Scientist: The target is a ComF family protein from Marinomonas, and the site is a mostly helical surface with an adjoining loop. The binder is an 86-residue minibinder.

Target sequence: MTNQKDTICLHCTLFPPPYKACIAPFRFEGITKTLIHHIKFHQGNHYIRPLTYLLSQHLHQHYENRAWPEQLIYIPSHPKRIKERGFCQTRTMSAQLIKQLRQTLGDHSPTLAVPNPLSKIQHSQAQHSLSRTHRLDAPQSVYSVQGRVAKHVALFDDVMTTGSTIENATRLLQQAGAEQVDVWVIARTADKQD

Starting binder: SLVSEAEKRIAARAREAVEKSDDEDEKAESVLRAVFRLLLRAQRVRGSKKRYRAILKLIVEVLKLFPTDFTESFAKIVRKYLEENR

Modelled complex:
């Protein structure tokens, strides 16, 4: 039985996440979970600027006395959701977020990597790799990293639940040269550190 | 009041922004900005059911400041949540 005065997540102590920090304004629960699900199916994009603006304010608080990341890399949306929505939501949010950060940080803002270094791997990609992201039923979310990865990177996704996707991507970015990965999400599930 | 002065100011700023703007996109964005800020504040007072519900009701009032298909559907979700979680 652990001491309750300074309770620390036992799993996090034994298996610390590979990322340095996770910045999330919302907990992914209750009404917020329902509203985020609704946003994903709404055809317009009026929510994007307000939402990324709020995230940018949260980030400014976090980085007040810390160095900003050099590069923003996003987790690509699942191809099925891109087809249903007509765009990659995480790409669109990342582009808008960087646009907003440049207004306050200028040339000190992280840059959005183009093309995005992080992409999904397909098991039988040889015949289909050239021009399509049509593999809507990929059995696992396995990522690869190609191109330049900065030493200090922000990794963006819309929601973090178990963190397994983000941890996998973080380790791949570290293998590609990242020395510090900060995770930026709209919402995450609560840690059990109360 | 179950709604704090800070929460009232967030709503008042949204009302002022909607009244001053000539751009419908700016009006919608001002409303949603206030809604997300109020949602963050509601998140912090979830342990007080009365305060939590009061802030959600204020969110519905802010969404009415500039009705669009999005803000009306958002308000329906919040109202349904309030009914289901009395």
């Amino acid at each position: 039985m652990t001491n309750q005065k300074d309770t620390i997540c036992l799993h996090c102590t034994l298996f610390p996440p590979p990322y340095k920090a996770c910045i999330a304004p919302f907990r992914f629960e209750g009404i917020t979970k329902t509203l985020i699900h609704h946003i994903k199916f709404h055809q317009g994009n009026h929510y994007i600027r307000p939402l990324t603006y709020l995230l940018s304010q949260h980030l400014h608080q976090h980085y007040e006395n810390r160095a900003w990341p050099e590069q923003l890399i996003y987790i690509p949306s699942h191809p099925k959701r891109i087809k249903e929505r007509g765009f990659c939501q995480t790409r669109t949010m990342s582009a808008q977020l960087i646009k907003q950060l440049r207004q306050t940080l200028g040339d000190h803002s992280p840059t959005l990597a183009v093309p995005n270094p992080l992409s999904k791997i397909q098991h039988s990609q040889a015949q289909h790799s050239l021009s399509r992201t049509h593999r809507l039923d990929a059995p696992q979310s396995v990522y690869s990293v190609q191109g330049r990865v900065a030493k200090h990177v922000a990794l963006f996704d819309d929601v973090m639940t178990t963190g397994s996707t983000i941890e996998n991507a973080t380790r791949l970015l570290q293998q590609a040269g990242a020395e510090q990965v900060d995770v930026w999400v709209i919402a995450r599930t609560a840690d059990k550190q109360d | 009041s179950l709604v704090s002065e800070a929460e009232k100011r967030i709503a008042a700023r949204a009302r002022e922004a909607v009244e001053k703007s000539d751009d419908e996109d700016e009006k919608a964005e001002s409303v949603l900005r206030a809604v997300f800020r109020l949602l963050l504040r509601a998140q912090r007072v979830r342990g007080s059911k009365k305060r939590y519900r009061a802030i959600l009701k204020l969110i519905v009032e802010v969404l009415k400041l500039f009705p669009t298909d999005f803000t009306e559907s958002f308000a329906k979700i919040v109202r349904k949540y309030l009914e289901e979680n009395r």

Colleague: All the structures and outcomes we discuss are computed, not measured. The binder meets the site mainly through helices 2 and 4.

Scientist: What happens with the binder mutations Asp25Gln, Arg46Glu and Asp69Asn?

Colleague: The variant ranks better and becomes the running best. Loop residue 46 trades a salt bridge with target Glu29 for one with target Arg27, although Glu29 is now a nearby like charge. Gln25 in helix 2 rests more fully against target His46, while position 69 has no lasting contact either way. No single mutation can take the credit.

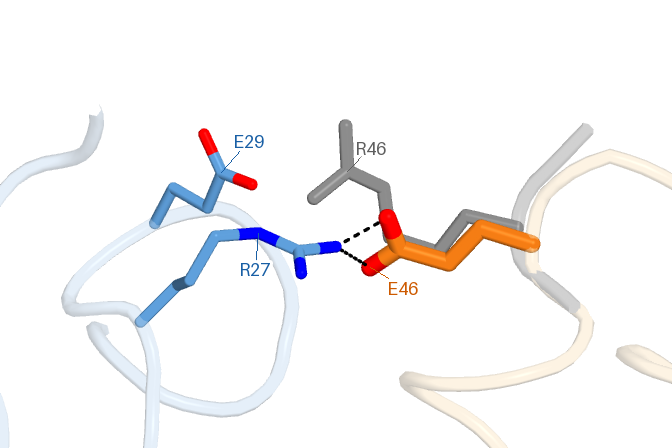
Arg46Glu is shown with the old side chain in gray, the new in orange, and target Arg27 and Glu29 in blue. Only one of the repeated predictions is pictured each time, with dashes for its possible hydrogen bonds; the description keeps to bonds found in a majority of the models.

Scientist: And adding Ala28Gly, Glu29Arg and Phe74Leu?

Colleague: The ranking is about level, so they are not kept. In helix 2, Gly28 loses target His46, and Arg29 replaces a salt bridge to target Arg49 with a like charge. In helix 4, Leu74 keeps target His38 but loses Leu35 and Ile39. The contacts don't explain why this costs so little.

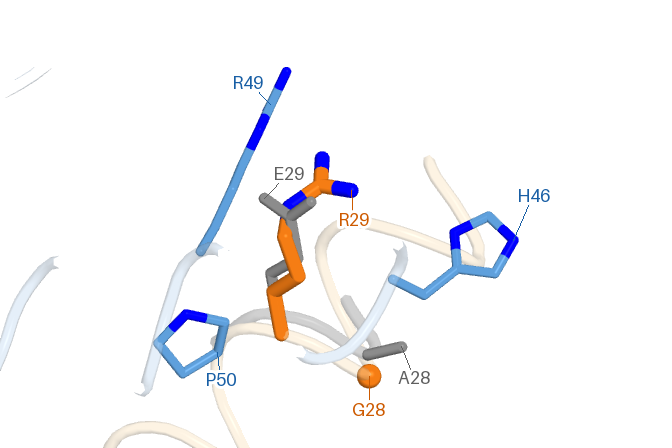
Glu29Arg and Ala28Gly are shown with target His46, Arg49 and Pro50.

Scientist: What about Phe70Leu alone?

Colleague: The modelled interaction gets stronger, and Leu70 joins the running best. This helix 4 position keeps target His42 and exchanges His38 and Ile39 for Tyr47, while binder Ser73 settles against target His38. The smaller, branched side chain may fit better among these rings.

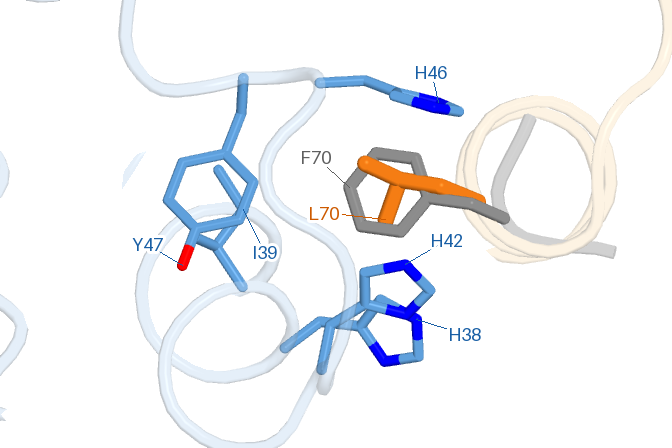
Phe70Leu is shown with target His38, Ile39, His42, His46 and Tyr47.

Scientist: How do Phe36Ile, Leu40Arg and Tyr52Leu fare?

Colleague: They rank far worse. In helix 2, Ile36 gains target Phe26 and Leu54 but loses Ile39 and Tyr47. Arg40 hydrogen-bonds to the backbone of target Pro25, yet brings charge among nonpolar neighbours. Leu52 in helix 3 loses a faint contact with target Ile31. The missing ring at 36 or the charge at 40 could be responsible.

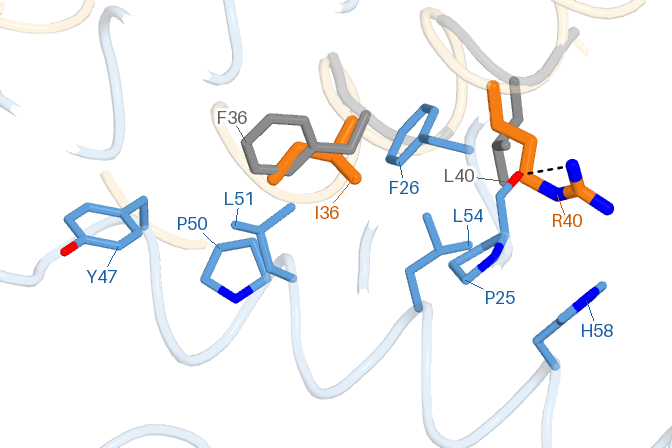
Phe36Ile and Leu40Arg are shown with target residues including Pro25, Phe26, Tyr47 and Leu54.

Scientist: What does Glu29Trp do in the binder?

Colleague: It weakens the modelled interaction. Tryptophan still lies against target Arg49 and Pro50 and reaches Tyr53, but gives up His46 and the Arg49 salt bridge. Binder Phe36 also loses target Tyr47 and Pro50. Since the Arg29 variant held level without that bridge, bulk is a likelier cause than lost charge.

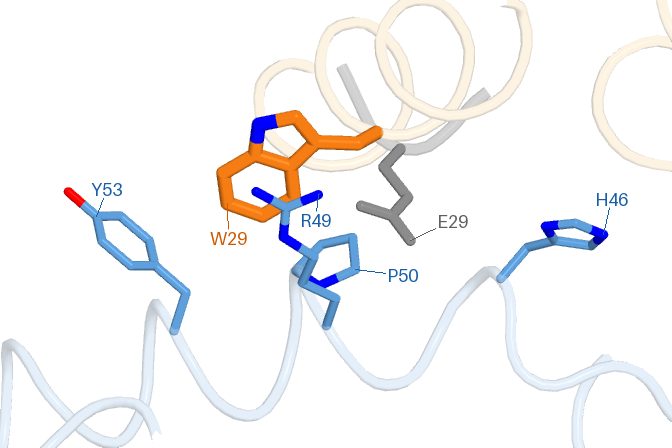
Glu29Trp is shown with target His46, Arg49, Pro50 and Tyr53.

Scientist: And Leu39Asn, Leu40Tyr and Phe74Arg?

Colleague: That variant ranks far worse, and it cannot be placed reliably on the target, so its contacts are unknown. The original residues cover a hydrophobic stretch including target Phe26, Leu35, Ile39 and Leu54. An amide and a charge would probably suit that surface poorly.

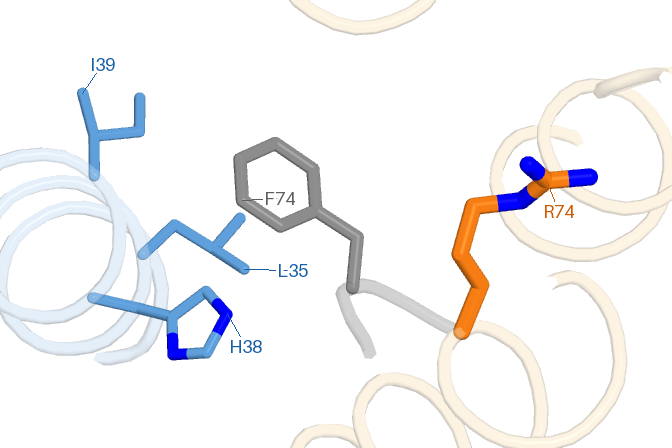
Phe74Arg is shown with target Leu35, His38 and Ile39, with the variant laid onto the earlier design's pose.

Scientist: What comes of Gln43Met, Glu46His and Ile77Lys?

Colleague: The modelled interaction gets much weaker. Gln43 in helix 2 hydrogen-bonds to the backbone of target Pro25 and Arg27, whereas methionine lies along that loop without those bonds. His46 in the binder drops the salt bridge to target Arg27, and Lys77 in helix 4 keeps target His38 but loses Thr34 and Leu35. Any of these losses may contribute.

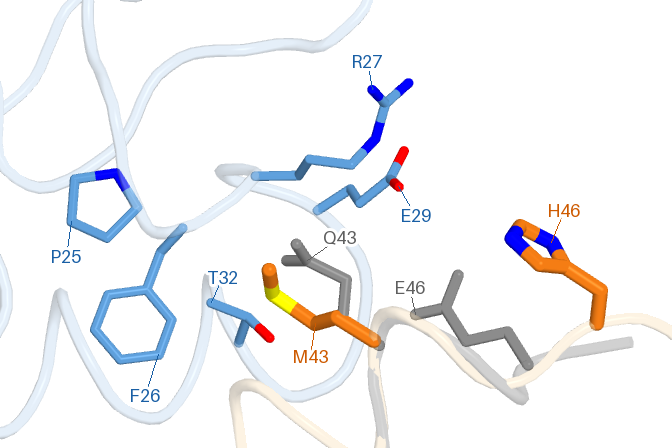
Gln43Met and Glu46His are shown with target Pro25, Phe26, Arg27, Glu29 and Thr32.

Scientist: How about Asn69His, Ile77Ser and Tyr81Met, all in helix 4?

Colleague: This combination ranks worse. Ser77 hydrogen-bonds to target His38 but gives up isoleucine's nonpolar contact with Thr34, Leu35 and His38, plausibly a poor trade. Met81 keeps target Ile31 and adds Gly30, while binder His69 has no stable partner. The salt bridge from binder Glu46 also disappears.

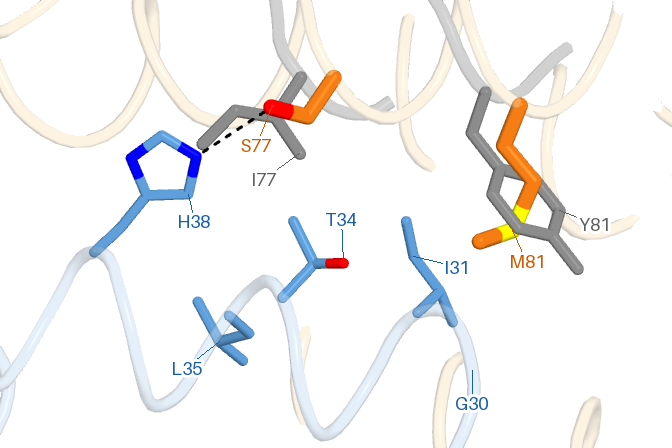
Ile77Ser and Tyr81Met are shown with target Gly30, Ile31, Thr34, Leu35 and His38.

Scientist: What does Leu40Gln do by itself?

Colleague: It leaves the ranking essentially unchanged, and leucine stays. Glutamine keeps target Phe26, loses Leu54, and swaps nonpolar contact with Pro25 for a hydrogen bond to its backbone. Binder Gln43 moves a hydrogen bond from target Pro25 to Thr32. Position 40 apparently accepts a neutral polar residue.

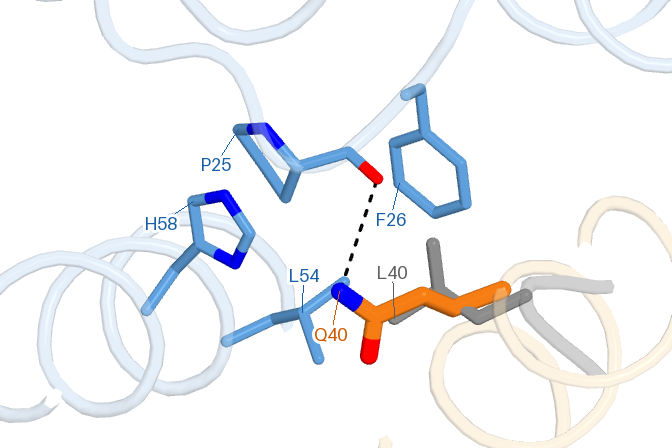
Leu40Gln is shown with target Pro25, Phe26, Leu54 and His58.

Scientist: And Gln25Asp, Leu40Ala and Tyr52His?

Colleague: Again the ranking holds steady, and the running best stands. Asp25 loses glutamine's hydrogen bond to target Asn45 and its contact with His46. Ala40 reaches only target Phe26, and His52 no longer grazes target Ile31. None of the three replaced side chains seems essential.

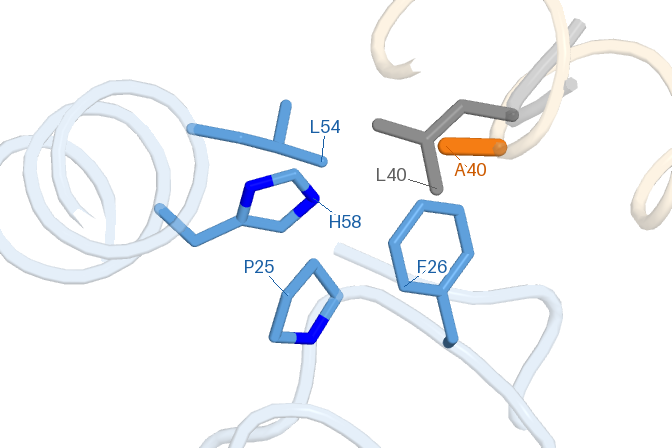
Leu40Ala is shown with target Pro25, Phe26, Leu54 and His58.

Scientist: Where do Phe36Asp, Leu70Val and Phe74Tyr land?

Colleague: They rank far worse, with no trustworthy arrangement of the complex to inspect. Binder Phe36 normally sits among target Ile39, Tyr47, Pro50 and Leu51. Burying a carboxylate there should be costly because it must shed water, although the two helix 4 mutations may also matter.

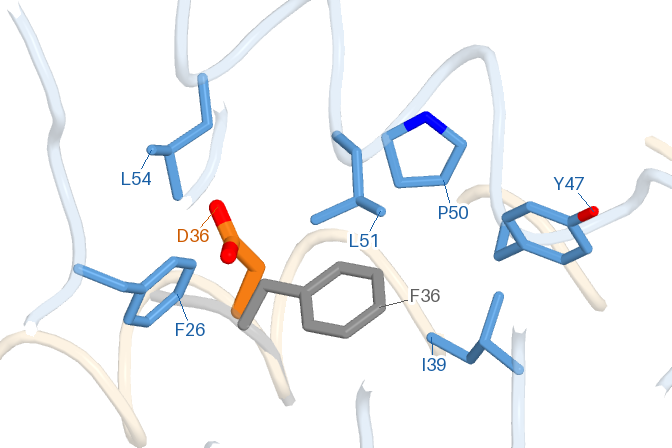
Phe36Asp is shown with target residues including Ile39, Tyr47, Pro50 and Leu51, with the variant laid onto the earlier design's pose.

Scientist: What about Arg37Gln, Tyr52Gln and Phe74Leu?

Colleague: The modelled interaction stays about as strong, and none is carried forward. Position 37 in helix 2 skims target Tyr53 and Gln57 instead of Leu54, and Gln52 loses its light touch on target Ile31. Leu74 retains target His38 and Ile39 without Leu35, again suggesting that position 74 needs no aromatic ring.

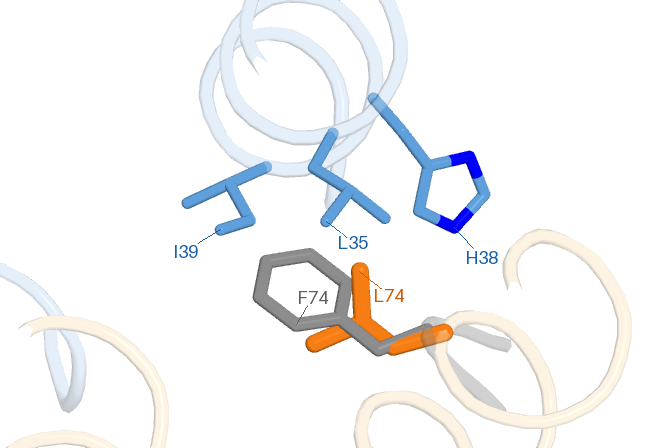
Phe74Leu is shown with target Leu35, His38 and Ile39.

Scientist: And Leu40Ile, Phe74Asn and Val78Ile?

Colleague: Together they make the modelled interaction much weaker. Ile40 keeps leucine's partners, but Asn74 loses target Leu35 and Ile39 and only brushes His38. Ile78 in helix 4 keeps target Leu35 but loses Ile31, and the binder shifts. A polar amide facing nonpolar residues is a reasonable suspect, though it isn't isolated here.

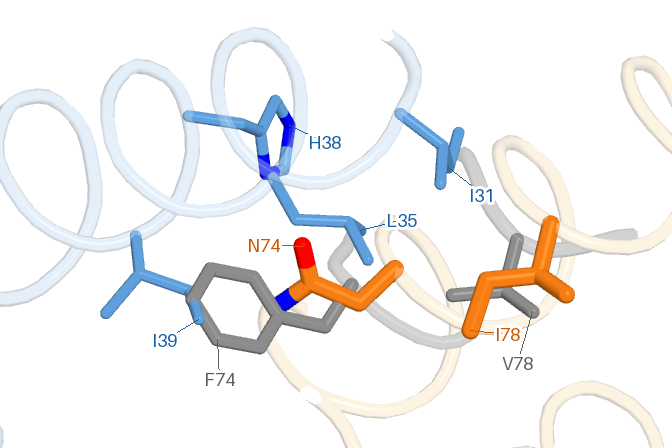
Phe74Asn and Val78Ile are shown with target Ile31, Leu35, His38 and Ile39.

Scientist: What follows from Leu2Asp, Gln43Asp and Leu70Phe?

Colleague: The ranking is far worse. Asp43 forms a salt bridge and hydrogen bonds with target Arg27 but loses Pro25 and Phe26, while binder Glu46 loses its own bridge to that arginine. Phe70 returns to target His38 and Ile39 and leaves Tyr47, undoing a favorable mutation. Loop position 2 has no steady partner before or after, so 43 and 70 are the likelier causes.

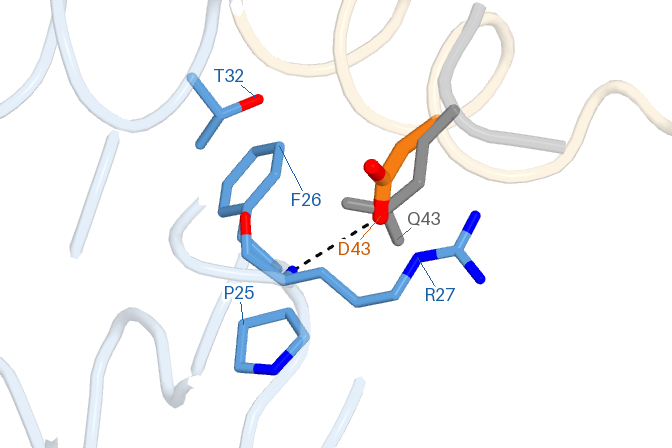
Gln43Asp is shown with target Pro25, Phe26, Arg27 and Thr32.

Scientist: How do Ala28Val, Tyr52Phe and Phe74Asp compare?

Colleague: They rank far worse than the running best. Val28 keeps target His46, and Phe52 loses only a marginal contact. Asp74 hydrogen-bonds to target His38 but abandons Leu35 and Ile39, and the binder changes position. As with asparagine, polarity at 74 may disturb this hydrophobic patch.

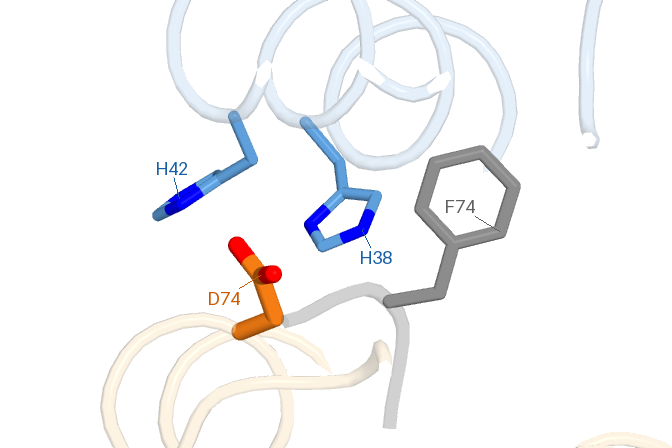
Phe74Asp is shown with target His38 and His42, with the old binder laid onto the new pose.

Scientist: And Leu39Ser alone?

Colleague: That one mutation greatly weakens the modelled interaction. Leucine reaches from helix 2 to target Phe26 and Leu35, which the short, polar serine scarcely meets. Binder Gln43 also loses target Pro25 and Phe26, and binder Val78 loses target Leu35. Leu39 appears both to cover the patch and to support neighbouring contacts.

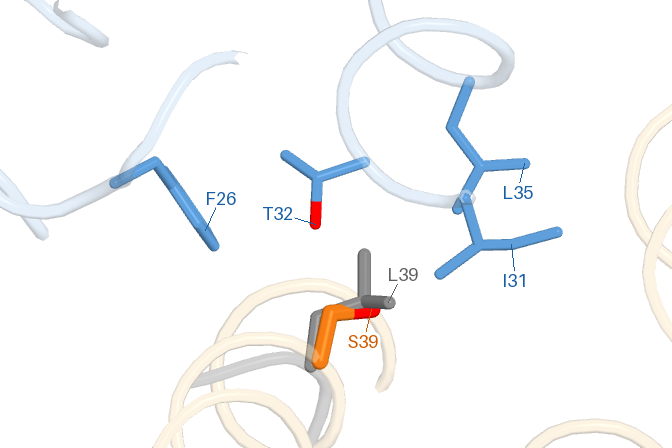
Leu39Ser is shown with target Phe26, Ile31, Thr32 and Leu35.

Scientist: What happens with Gln25Asp, Arg33Leu and Phe74Ala?

Colleague: This variant ranks better and becomes the running best. In helix 2, position 33 leaves target Tyr53 for Pro50 and Leu54, a nonpolar surface suited to leucine. Asp25 loses target Asn45 but here hydrogen-bonds to His46. Ala74 only grazes target Leu35 and His38, while binder Leu32 picks up target Ile39. Leu33 may supply the gain, but the three effects cannot be separated.

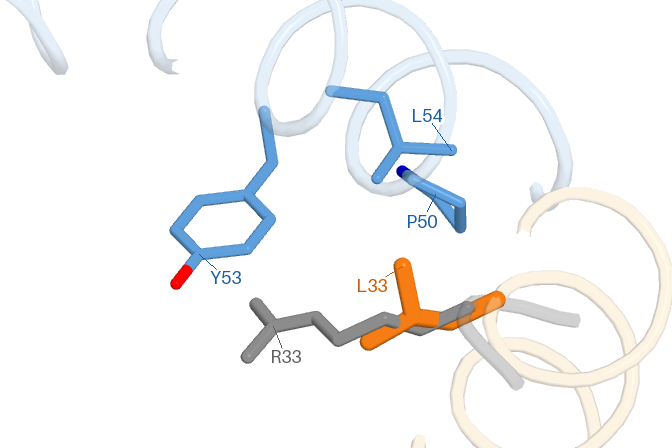
Arg33Leu is shown with target Pro50, Tyr53 and Leu54.

Scientist: Which design is best overall?

Colleague: That one. It ranks far better than the start, and its interface is predicted with confidence. It carries Arg33Leu, Arg46Glu, Asp69Asn, Phe70Leu and Phe74Ala, with position 25 back to aspartate.

Final binder: SLVSEAEKRIAARAREAVEKSDDEDEKAESVLLAVFRLLLRAQRVEGSKKRYRAILKLIVEVLKLFPTNLTESAAKIVRKYLEENR

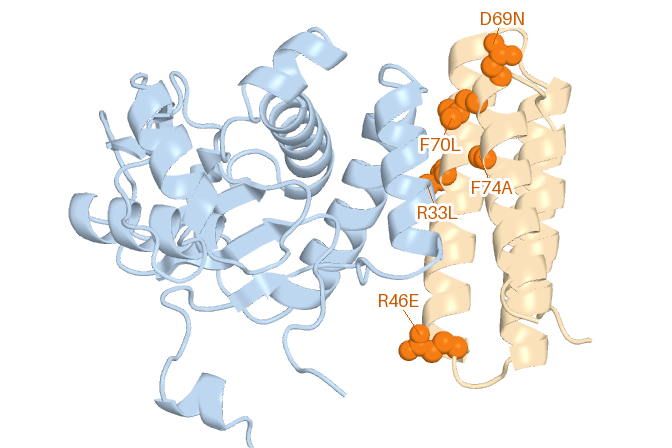
The final complex is shown with the target in pale blue, the binder in pale orange, and side chains that differ from the start as orange spheres.

Scientist: So what does this target want from a binder?

Colleague: The predictions favor a hydrophobic face with polar contacts at its edges. On binder helix 2, Leu39 against target Leu35 has the clearest support. Beside it, they favor aromatic Phe36 among target Phe26, Ile39, Tyr47, Pro50 and Leu51, and leucine at 33. On helix 4, they prefer leucine to phenylalanine at 70, and nonpolar Ile77 against target Thr34 and His38.

At the edges, the favored design has Gln43 bonding to the target loop's backbone, and glutamates at 46 and 29 pairing with target Arg27 and Arg49, respectively. The evidence for binder positions 33, 36, 43, 46, 74 and 77 comes from combined mutations, so it is less certain.

Binder position 40 tolerates glutamine or alanine, and 74 can shrink if it stays nonpolar. The predictions argue against tryptophan at 29, replacing Gln43, and polar or charged side chains at 36, 39, 74 and 77.